# Side-chain substitutions in a minibinder against a Salinisphaera thioredoxin family protein

The surface covered by the binder lay around the Cys-Pro-Trp-Cys motif of a thioredoxin family protein from an unclassified Salinisphaera. It combined an exposed tryptophan and neighbouring loops with a border of charged and polar side chains. All structures and binding outcomes described here were computed predictions, and none was measured experimentally.

Target sequence, possibly one domain of the protein: MIGTTRLTPQALEQRLADGGRPLLVTFIKPDCPWCERQIPQLEELAAQWGDRVDIALVDLADDPSLVQTHELRGAPTLMLFQDGQRLGVKNGFQRRQQLDAFLQHHAGDAA

Starting minibinder, 76 residues: SDEERKRELLRRILRLIAEGAEVLRRKGGTEDEFESFAFYAYSMINNVETGEIPLDDAEESVDDFEEFIREFAARR

The predicted pose of the binder on its target:
């Protein structure tokens, strides 16, 4: 997959169940200026990590119950998953360089 | 020292929160824009206070917050 992919809540559930490569999910919502700023950073991240980490967007407007399911405190919120386990959470806008470090910490040793 | 740098970042964040809130009010910010502003401000304070991220990264986050405020202030 090249770039970021928008997943429906159902596709997210299936992808988490399937496991495999690490999945970085960014929960976004409409009318969210920091979400708008986040998207270009994710595209840059995908250019570097897209062959090792799946990068996806999930819009909370599609299923507001995700707020409770994932204990979200606001948007954007980024969560890294692997094999059905949440490895880490970043609350609020993150520059690509911060996400680089986050991914290297949790997924750089994908052995 | 890291403690002095942390205190300076927190003071800077508080000043930017006050400035940003006034800018949003004056420029007719929407409820969603205020919510987004507040969430990012909260996340910055939390990251600085807990030490969850390096202070260089925290400072970059504060710089981004300031840019957001300046861009909003420049709106007609």
């Amino acid at each position: 997959m090249i770039g970021t992919t928008r997943l429906t809540p159902q596709a997210l559930e299936q992808r988490l169940a399937d496991g495999g490569r690490p999945l970085l999910v960014t929960f976004i919502k409409p009318d969210c200026p920091w979400c708008e700023r986040q998207i270009p950073q994710l595209e840059e991240l995908a250019a570097q990590w897209g062959d090792r980490v799946d990068i996806a967007l999930v819009d909370l407007a599609d299923d507001p119950s995700l707020v409770q399911t994932h204990e979200l405190r606001g948007a954007p919120t980024l969560m890294l998953f692997q094999d059905g386990q949440r490895l880490g959470v970043k609350n609020g806008f993150q520059r690509r360089q911060q996400l680089d470090a986050f991914l290297q910490h949790h997924a750089g040793d994908a052995a | 020292s890291d403690e002095e740098r942390k205190r300076e970042l927190l003071r800077r964040i508080l000043r930017l929160i006050a400035e940003g809130a006034e800018v949003l009010r004056r420029k007719g910010g929407t409820e969603d824009e205020f919510e987004s502003f507040a969430f990012y401000a909260y996340s910055m304070i939390n990251n600085v206070e807990t030490g969850e991220i390096p202070l260089d990264d925290a400072e970059e986050s504060v710089d981004d917050f300031e840019e957001f405020i300046r861009e909003f202030a420049a709106r007609r």

The binder met the target with its second and third helices. Each variant was made from the working design, meaning the best one found up to that point, and was compared with it. All substitutions were in the binder.

## The edges of the interface

Glu60Phe replaced a helix 3 residue that only grazed target Arg95. Following this substitution, the binder was predicted to bind more weakly. The phenylalanine lay against Arg95, but that contact may not have repaid the loss of a negative charge near the arginine.

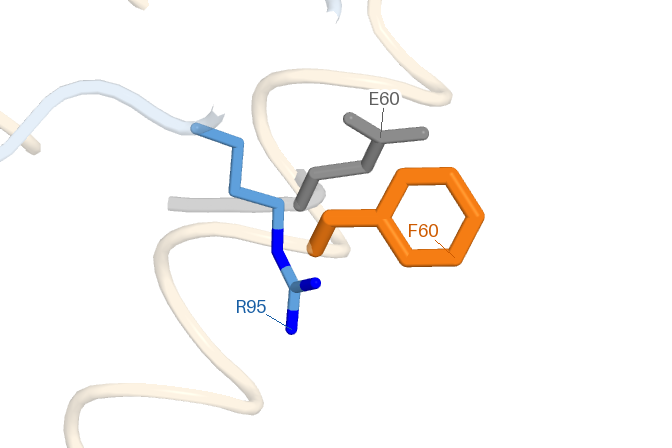
Glu60Phe beside target Arg95, with the old side chain in gray, the new one in orange and target residues in blue. Each close-up shows one of several predicted models, with close polar atoms joined by dashes; the text counts only contacts that most of the models share.

Asn47Asp altered a helix 2 residue that had no stable contact with the target. Under this substitution, predicted binding was worse. The aspartate made no lasting contact either, and although binder Glu60 gained a salt bridge to target Arg95, the contacts did not explain the decline.

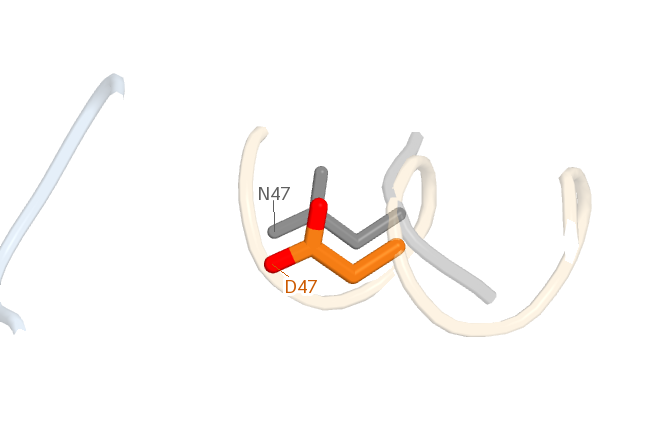
Asn47Asp, with no target residue near enough to be drawn.

Glu33Thr shortened a helix 2 side chain that rested on target Pro33. Set against the working design, the variant was a weaker binder in the prediction, and it could not be placed reliably on the target. Threonine may have been too short to cover the proline.

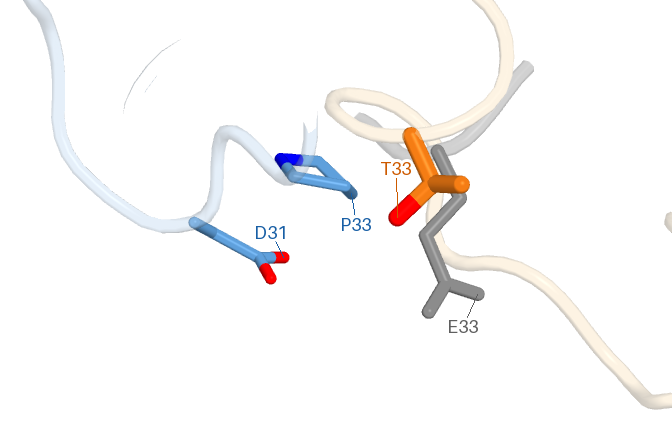
Glu33Thr near target Asp31 and Pro33.

## The central face and its border

Phe39Ile and Asp64Asn were introduced together. Phe39, in helix 2, lay across target Arg73, Gly74, Ala75, Asn91 and Gly92, while Asp64, in helix 3, touched target Trp34 and formed a salt bridge with Arg95. With both made, recognition was predicted to deteriorate sharply, and no dependable binding arrangement emerged. Losing either the broad ring or the charge could have been responsible.

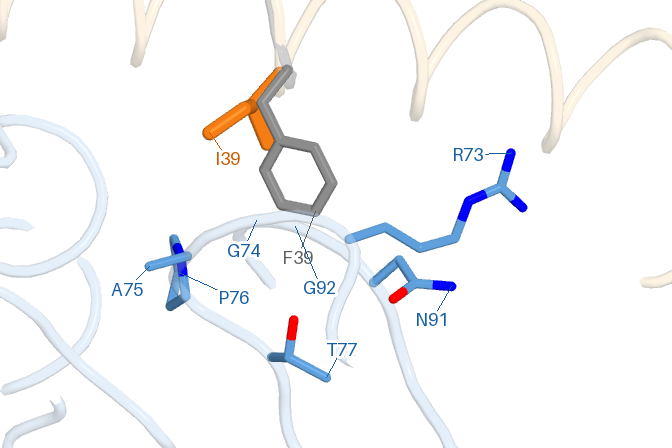
Phe39Ile, with the variant laid onto the earlier design's pose, beside target Arg73, Gly74, Ala75, Pro76, Thr77, Asn91 and Gly92.

Asp57Ile changed a helix 3 residue in marginal contact with target Gln98. The binder was then expected to bind more weakly. Isoleucine packed against target Gln97 and Gln98, binder Ser43 gained a hydrogen bond to the target's Asn91 backbone, and binder Glu52 paired with target Lys90. However, binder Asp32 and Glu33 lost their packing on target Asp31 and Pro33, suggesting that the binder had gained at one end at the expense of the other.

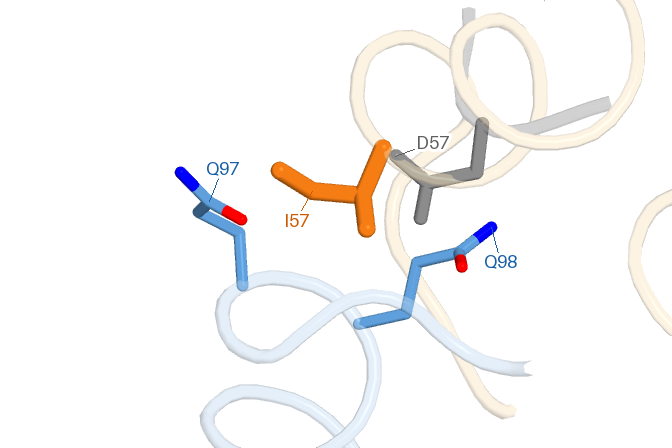
Asp57Ile beside target Gln97 and Gln98.

Ser36Ala removed a helix 2 hydroxyl that lightly touched target Cys32, Pro33 and Trp34. Under this substitution, computed binding was far worse, and the binder's position became uncertain. The hydroxyl may have provided a polar partner for the backbone of the motif, a role that a methyl group could not fill.

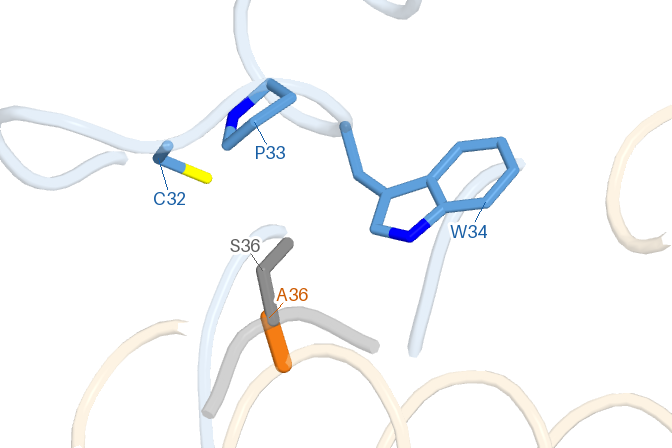
Ser36Ala beside target Cys32, Pro33 and Trp34.

Asp64Glu lengthened the acid that touched target Trp34 and paired with Arg95. The variant was predicted to be a roughly equivalent binder. Glutamate packed on target Trp34 and Phe93 and switched its salt bridge to Arg37. Binder Glu60 took over target Arg95, while binder Phe68 lost contact with Arg37, so the exchanges apparently balanced. The working design kept aspartate.

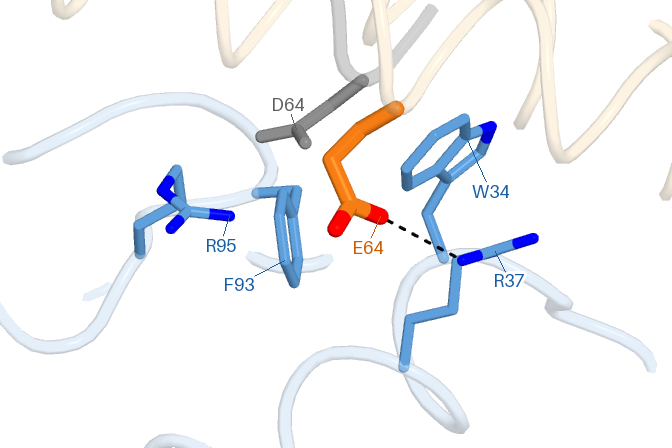
Asp64Glu among target Trp34, Arg37, Phe93 and Arg95.

Ser43Leu enlarged a helix 2 residue that brushed target Asn91 and Gly92. With leucine there, recognition was expected to deteriorate greatly, and the model found no convincing placement. A branched, nonpolar side chain was perhaps hard to accommodate against this polar stretch of the target.

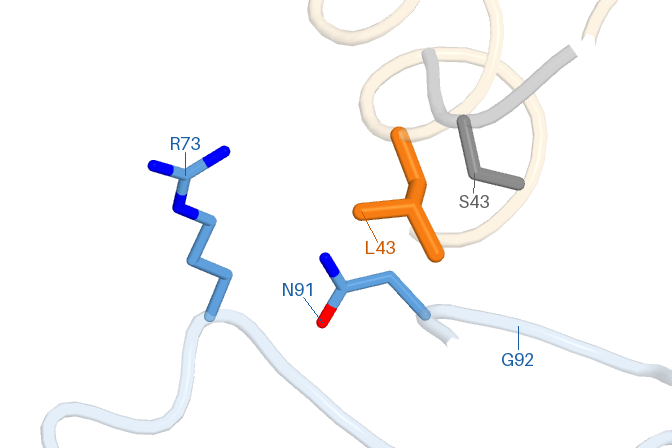
Ser43Leu near target Arg73, Asn91 and Gly92.

Glu33Arg and Glu60Asp together changed the residues that rested on target Pro33 and grazed target Arg95, respectively. Following these substitutions, the binder was predicted to bind more weakly. The new arginine paired with target Asp31, and the aspartate engaged Arg95 through packing, a salt bridge and a backbone hydrogen bond. Binder Phe65 also reached target Trp34, while binder Asp32 lost its packing on Asp31. The added pairings may have been worth little in exposed positions, but neither substitution could be singled out.

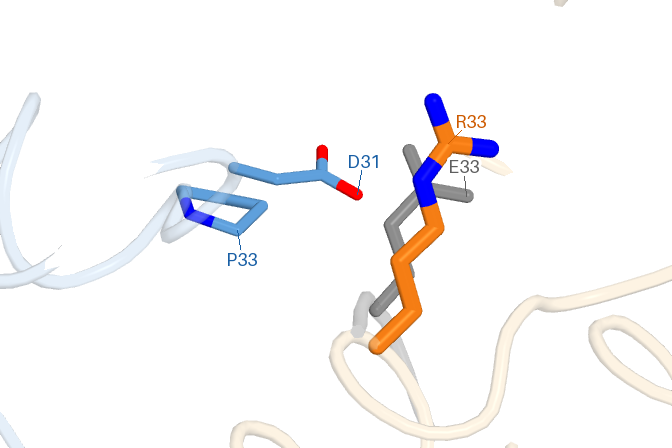
Glu33Arg near target Asp31 and Pro33.

## Around target Trp34

Tyr40Leu replaced a helix 2 ring that packed on target Trp34 and Phe93. Under this substitution, modelled binding was far worse, with no trustworthy arrangement of the complex. Leucine, which branches farther from the backbone than valine or threonine and is not flat like tyrosine, may have had an unsuitable shape.

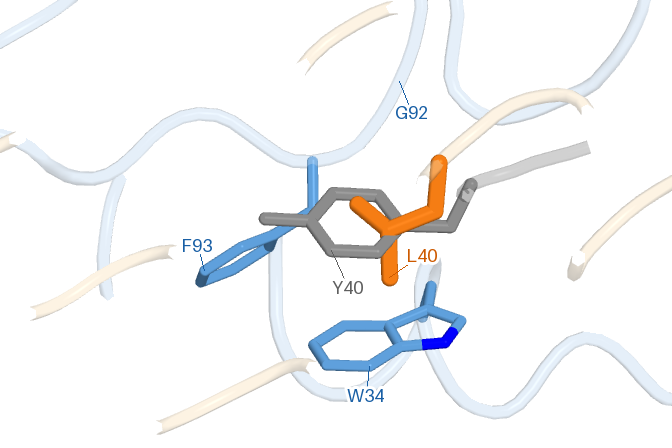
Tyr40Leu beside target Trp34, Gly92 and Phe93.

Tyr40Thr put a smaller residue in place of the same ring. Against the working design, this variant was an approximately equal binder in the prediction. Threonine kept the contact with target Trp34 but not Phe93, while binder Phe65 gained packing on Trp34 and binder Glu60 paired with target Arg95. A compact side chain thus seemed sufficient, although tyrosine was retained for the next variant.

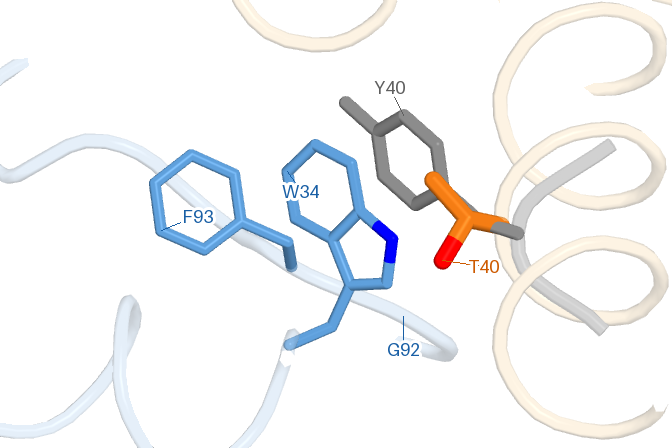
Tyr40Thr beside target Trp34, Gly92 and Phe93.

Asp32Lys and Asp64Trp were combined. Asp32, in helix 2, lay against the like-charged target Asp31, and Asp64 contacted target Trp34 and Arg95. With both made, recognition was predicted to fall steeply, and the binder had no reliable position. Tryptophan may have crowded the interface while removing a salt bridge, though lysine could also have contributed.

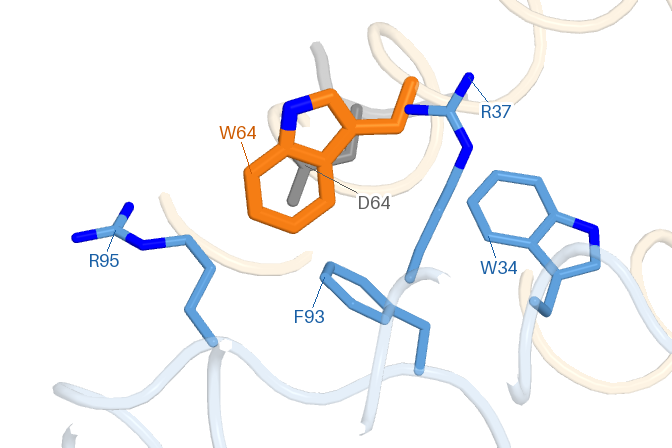
Asp64Trp among target Trp34, Arg37, Phe93 and Arg95.

Tyr40Val and Ser61Asn changed the ring on target Trp34 and Phe93 and a helix 3 serine that hydrogen-bonded to target Gln98. Following these substitutions, the binder was predicted to bind more strongly, and the variant became the working design. Valine packed on Trp34, and asparagine preserved the bond to Gln98. A compact nonpolar group may have fitted the tryptophan better, or the amide may have reached the glutamine more comfortably; their contributions were not separated.

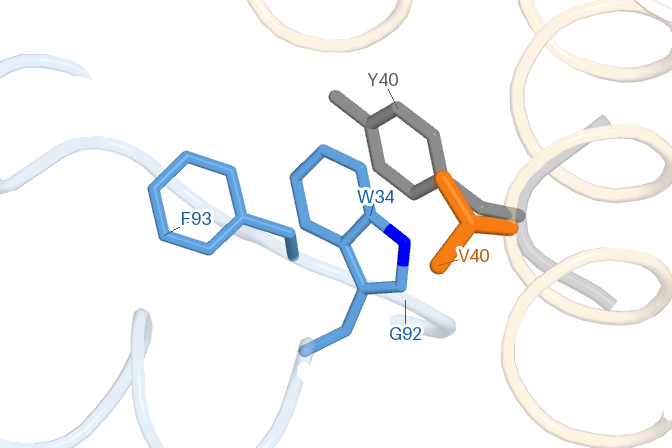
Tyr40Val beside target Trp34, Gly92 and Phe93.

Phe65Leu altered a helix 3 residue that, in this working design, packed on target Trp34. Under this substitution, predicted binding was far better, and leucine was carried forward. It scarcely touched Trp34, so added contact did not account for the gain. Removing the bulky ring may have let the helices settle more easily around the tryptophan.

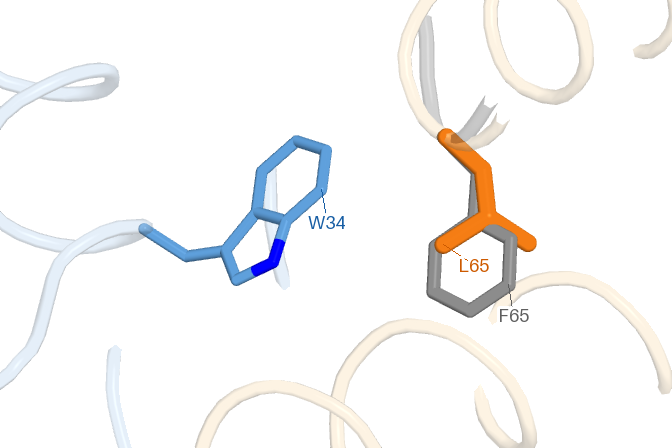
Phe65Leu beside target Trp34.

## The Asn91 strand, the tryptophan and the Lys29–Asp31 loop

Ser43Gln lengthened a residue that now packed on target Asn91. The variant was computed to be about equivalent to the working design and was not adopted. Glutamine kept that contact, binder Ser36 gained a hydrogen bond to the target's Trp34 backbone, and binder Val40 reached target Phe93. The contrast with leucine suggested that polarity or flexibility mattered more than size, although the two were tested in different backgrounds.

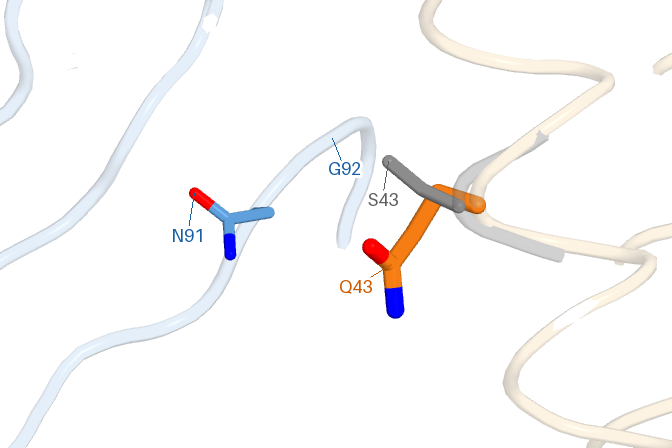
Ser43Gln beside target Asn91 and Gly92.

Glu35Tyr and Leu65Met replaced the helix 2 salt-bridge partner of target Lys29 and the leucine that skimmed target Trp34. With both made, recognition was expected to deteriorate. Tyrosine found no stable contact, and methionine remained only marginally in touch with Trp34. Binder Asp32 took over Lys29, and binder Asp57 packed on target Gln98. Loss of the original salt bridge was a plausible cause, but an effect of methionine could not be excluded.

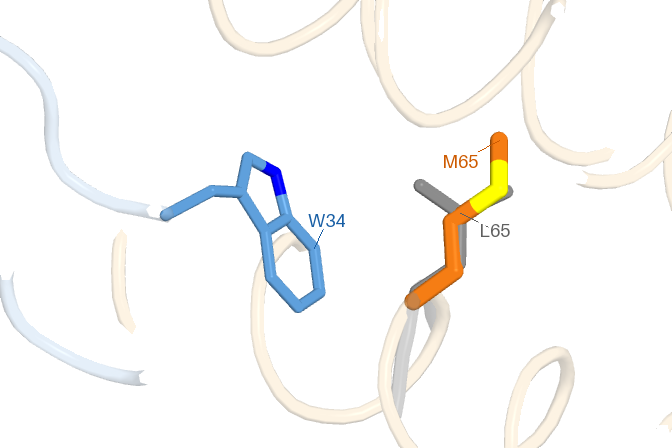
Leu65Met beside target Trp34.

Val40Ala and Leu65Ala trimmed the residues that packed on and skimmed target Trp34, respectively. Following these substitutions, the binder was predicted to bind about as strongly as before, and neither was kept. Both alanines packed on Trp34. Binder Glu33 and Ser36 gained hydrogen bonds to the target backbone at Asp31 and Trp34, and binder Phe37 reached target Pro33. Binder Asp64, however, lost target Trp34 and Arg95. The smaller side chains apparently allowed helix 2 to approach more closely at some cost to helix 3.

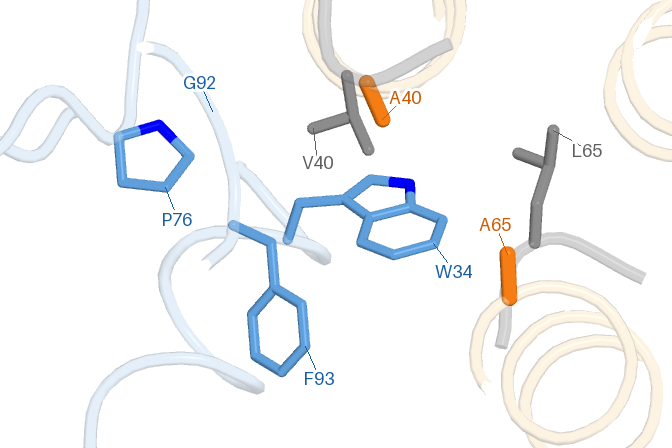
Val40Ala and Leu65Ala near target Trp34, Pro76, Gly92 and Phe93.

Asp32Gly removed the side chain that lay against the like-charged target Asp31. Under this substitution, predicted binding was better, and glycine entered the working design. It made only faint contact with Asp31, while binder Ser36 hydrogen-bonded to the target's Trp34 backbone and binder Val40 packed on target Phe93. Relief of charge repulsion, perhaps together with the extra room, was the likely reason.

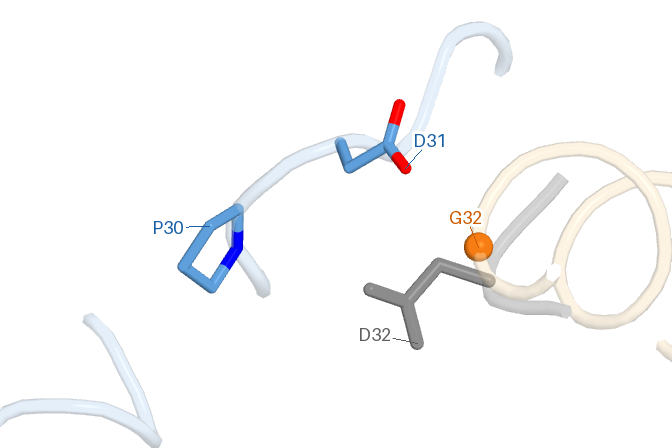
Asp32Gly beside target Pro30 and Asp31.

Leu65Ile exchanged the leucine at the edge of target Trp34 for its isomer. The variant was predicted to be a comparable binder, so leucine stayed. Isoleucine packed more fully on Trp34 without benefit, consistent with the idea that avoiding the ring mattered more here than adding contact.

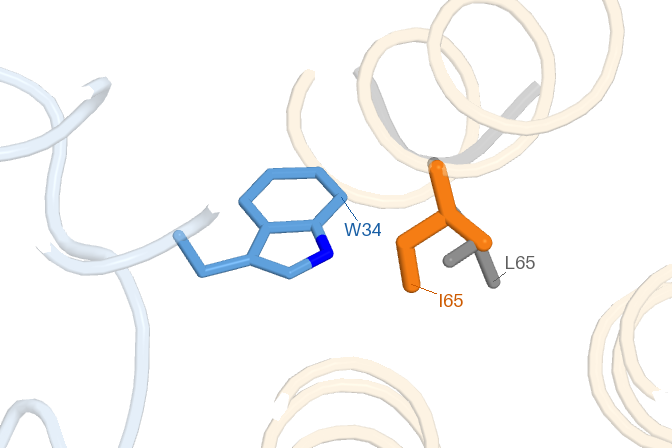
Leu65Ile beside target Trp34.

## What the target favoured

The best design overall carried Asp32Gly, Tyr40Val, Ser61Asn and Phe65Leu. It was predicted to bind far better than the starting design, and its interface was modelled with confidence.

Final sequence: SDEERKRELLRRILRLIAEGAEVLRRKGGTEGEFESFAFVAYSMINNVETGEIPLDDAEENVDDLEEFIREFAARR

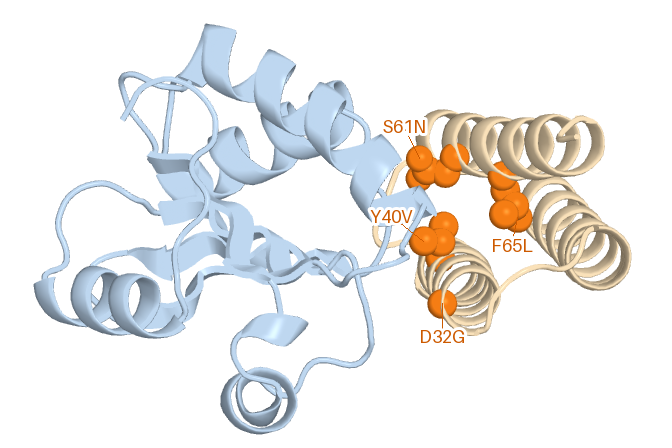
The whole final complex, with the target in pale blue, the binder in pale orange and the side chains that differ from the start as orange spheres.

The predictions favoured a close, uncrowded fit around target Trp34. Binder position 40 suited a compact side chain such as valine, but not leucine, whereas position 65 suited leucine or isoleucine over phenylalanine. Position 36 favoured serine, whose hydroxyl could bond to the target's Trp34 backbone. Aromatic residues lay on either side, with binder Phe39 covering target Arg73 to Ala75, Asn91 and Gly92, and binder Phe68 covering target Pro33, Trp34 and Arg37. Neither ring was tested alone.

At the border, the favoured designs had a polar residue at binder position 43 against target Asn91 and a hydrogen-bonding one at 61 for target Gln98. They kept binder acids at 35 for target Lys29, at 64 for Arg95 and at 71 for Arg37, and retained Glu33 on target Pro33. Facing target Asp31, the predictions preferred glycine to aspartate at position 32. They disfavoured the hydrophobic replacements tried at 43, 57 and 60, as well as an acid at 47, and additional contacts alone were no dependable guide to stronger predicted binding.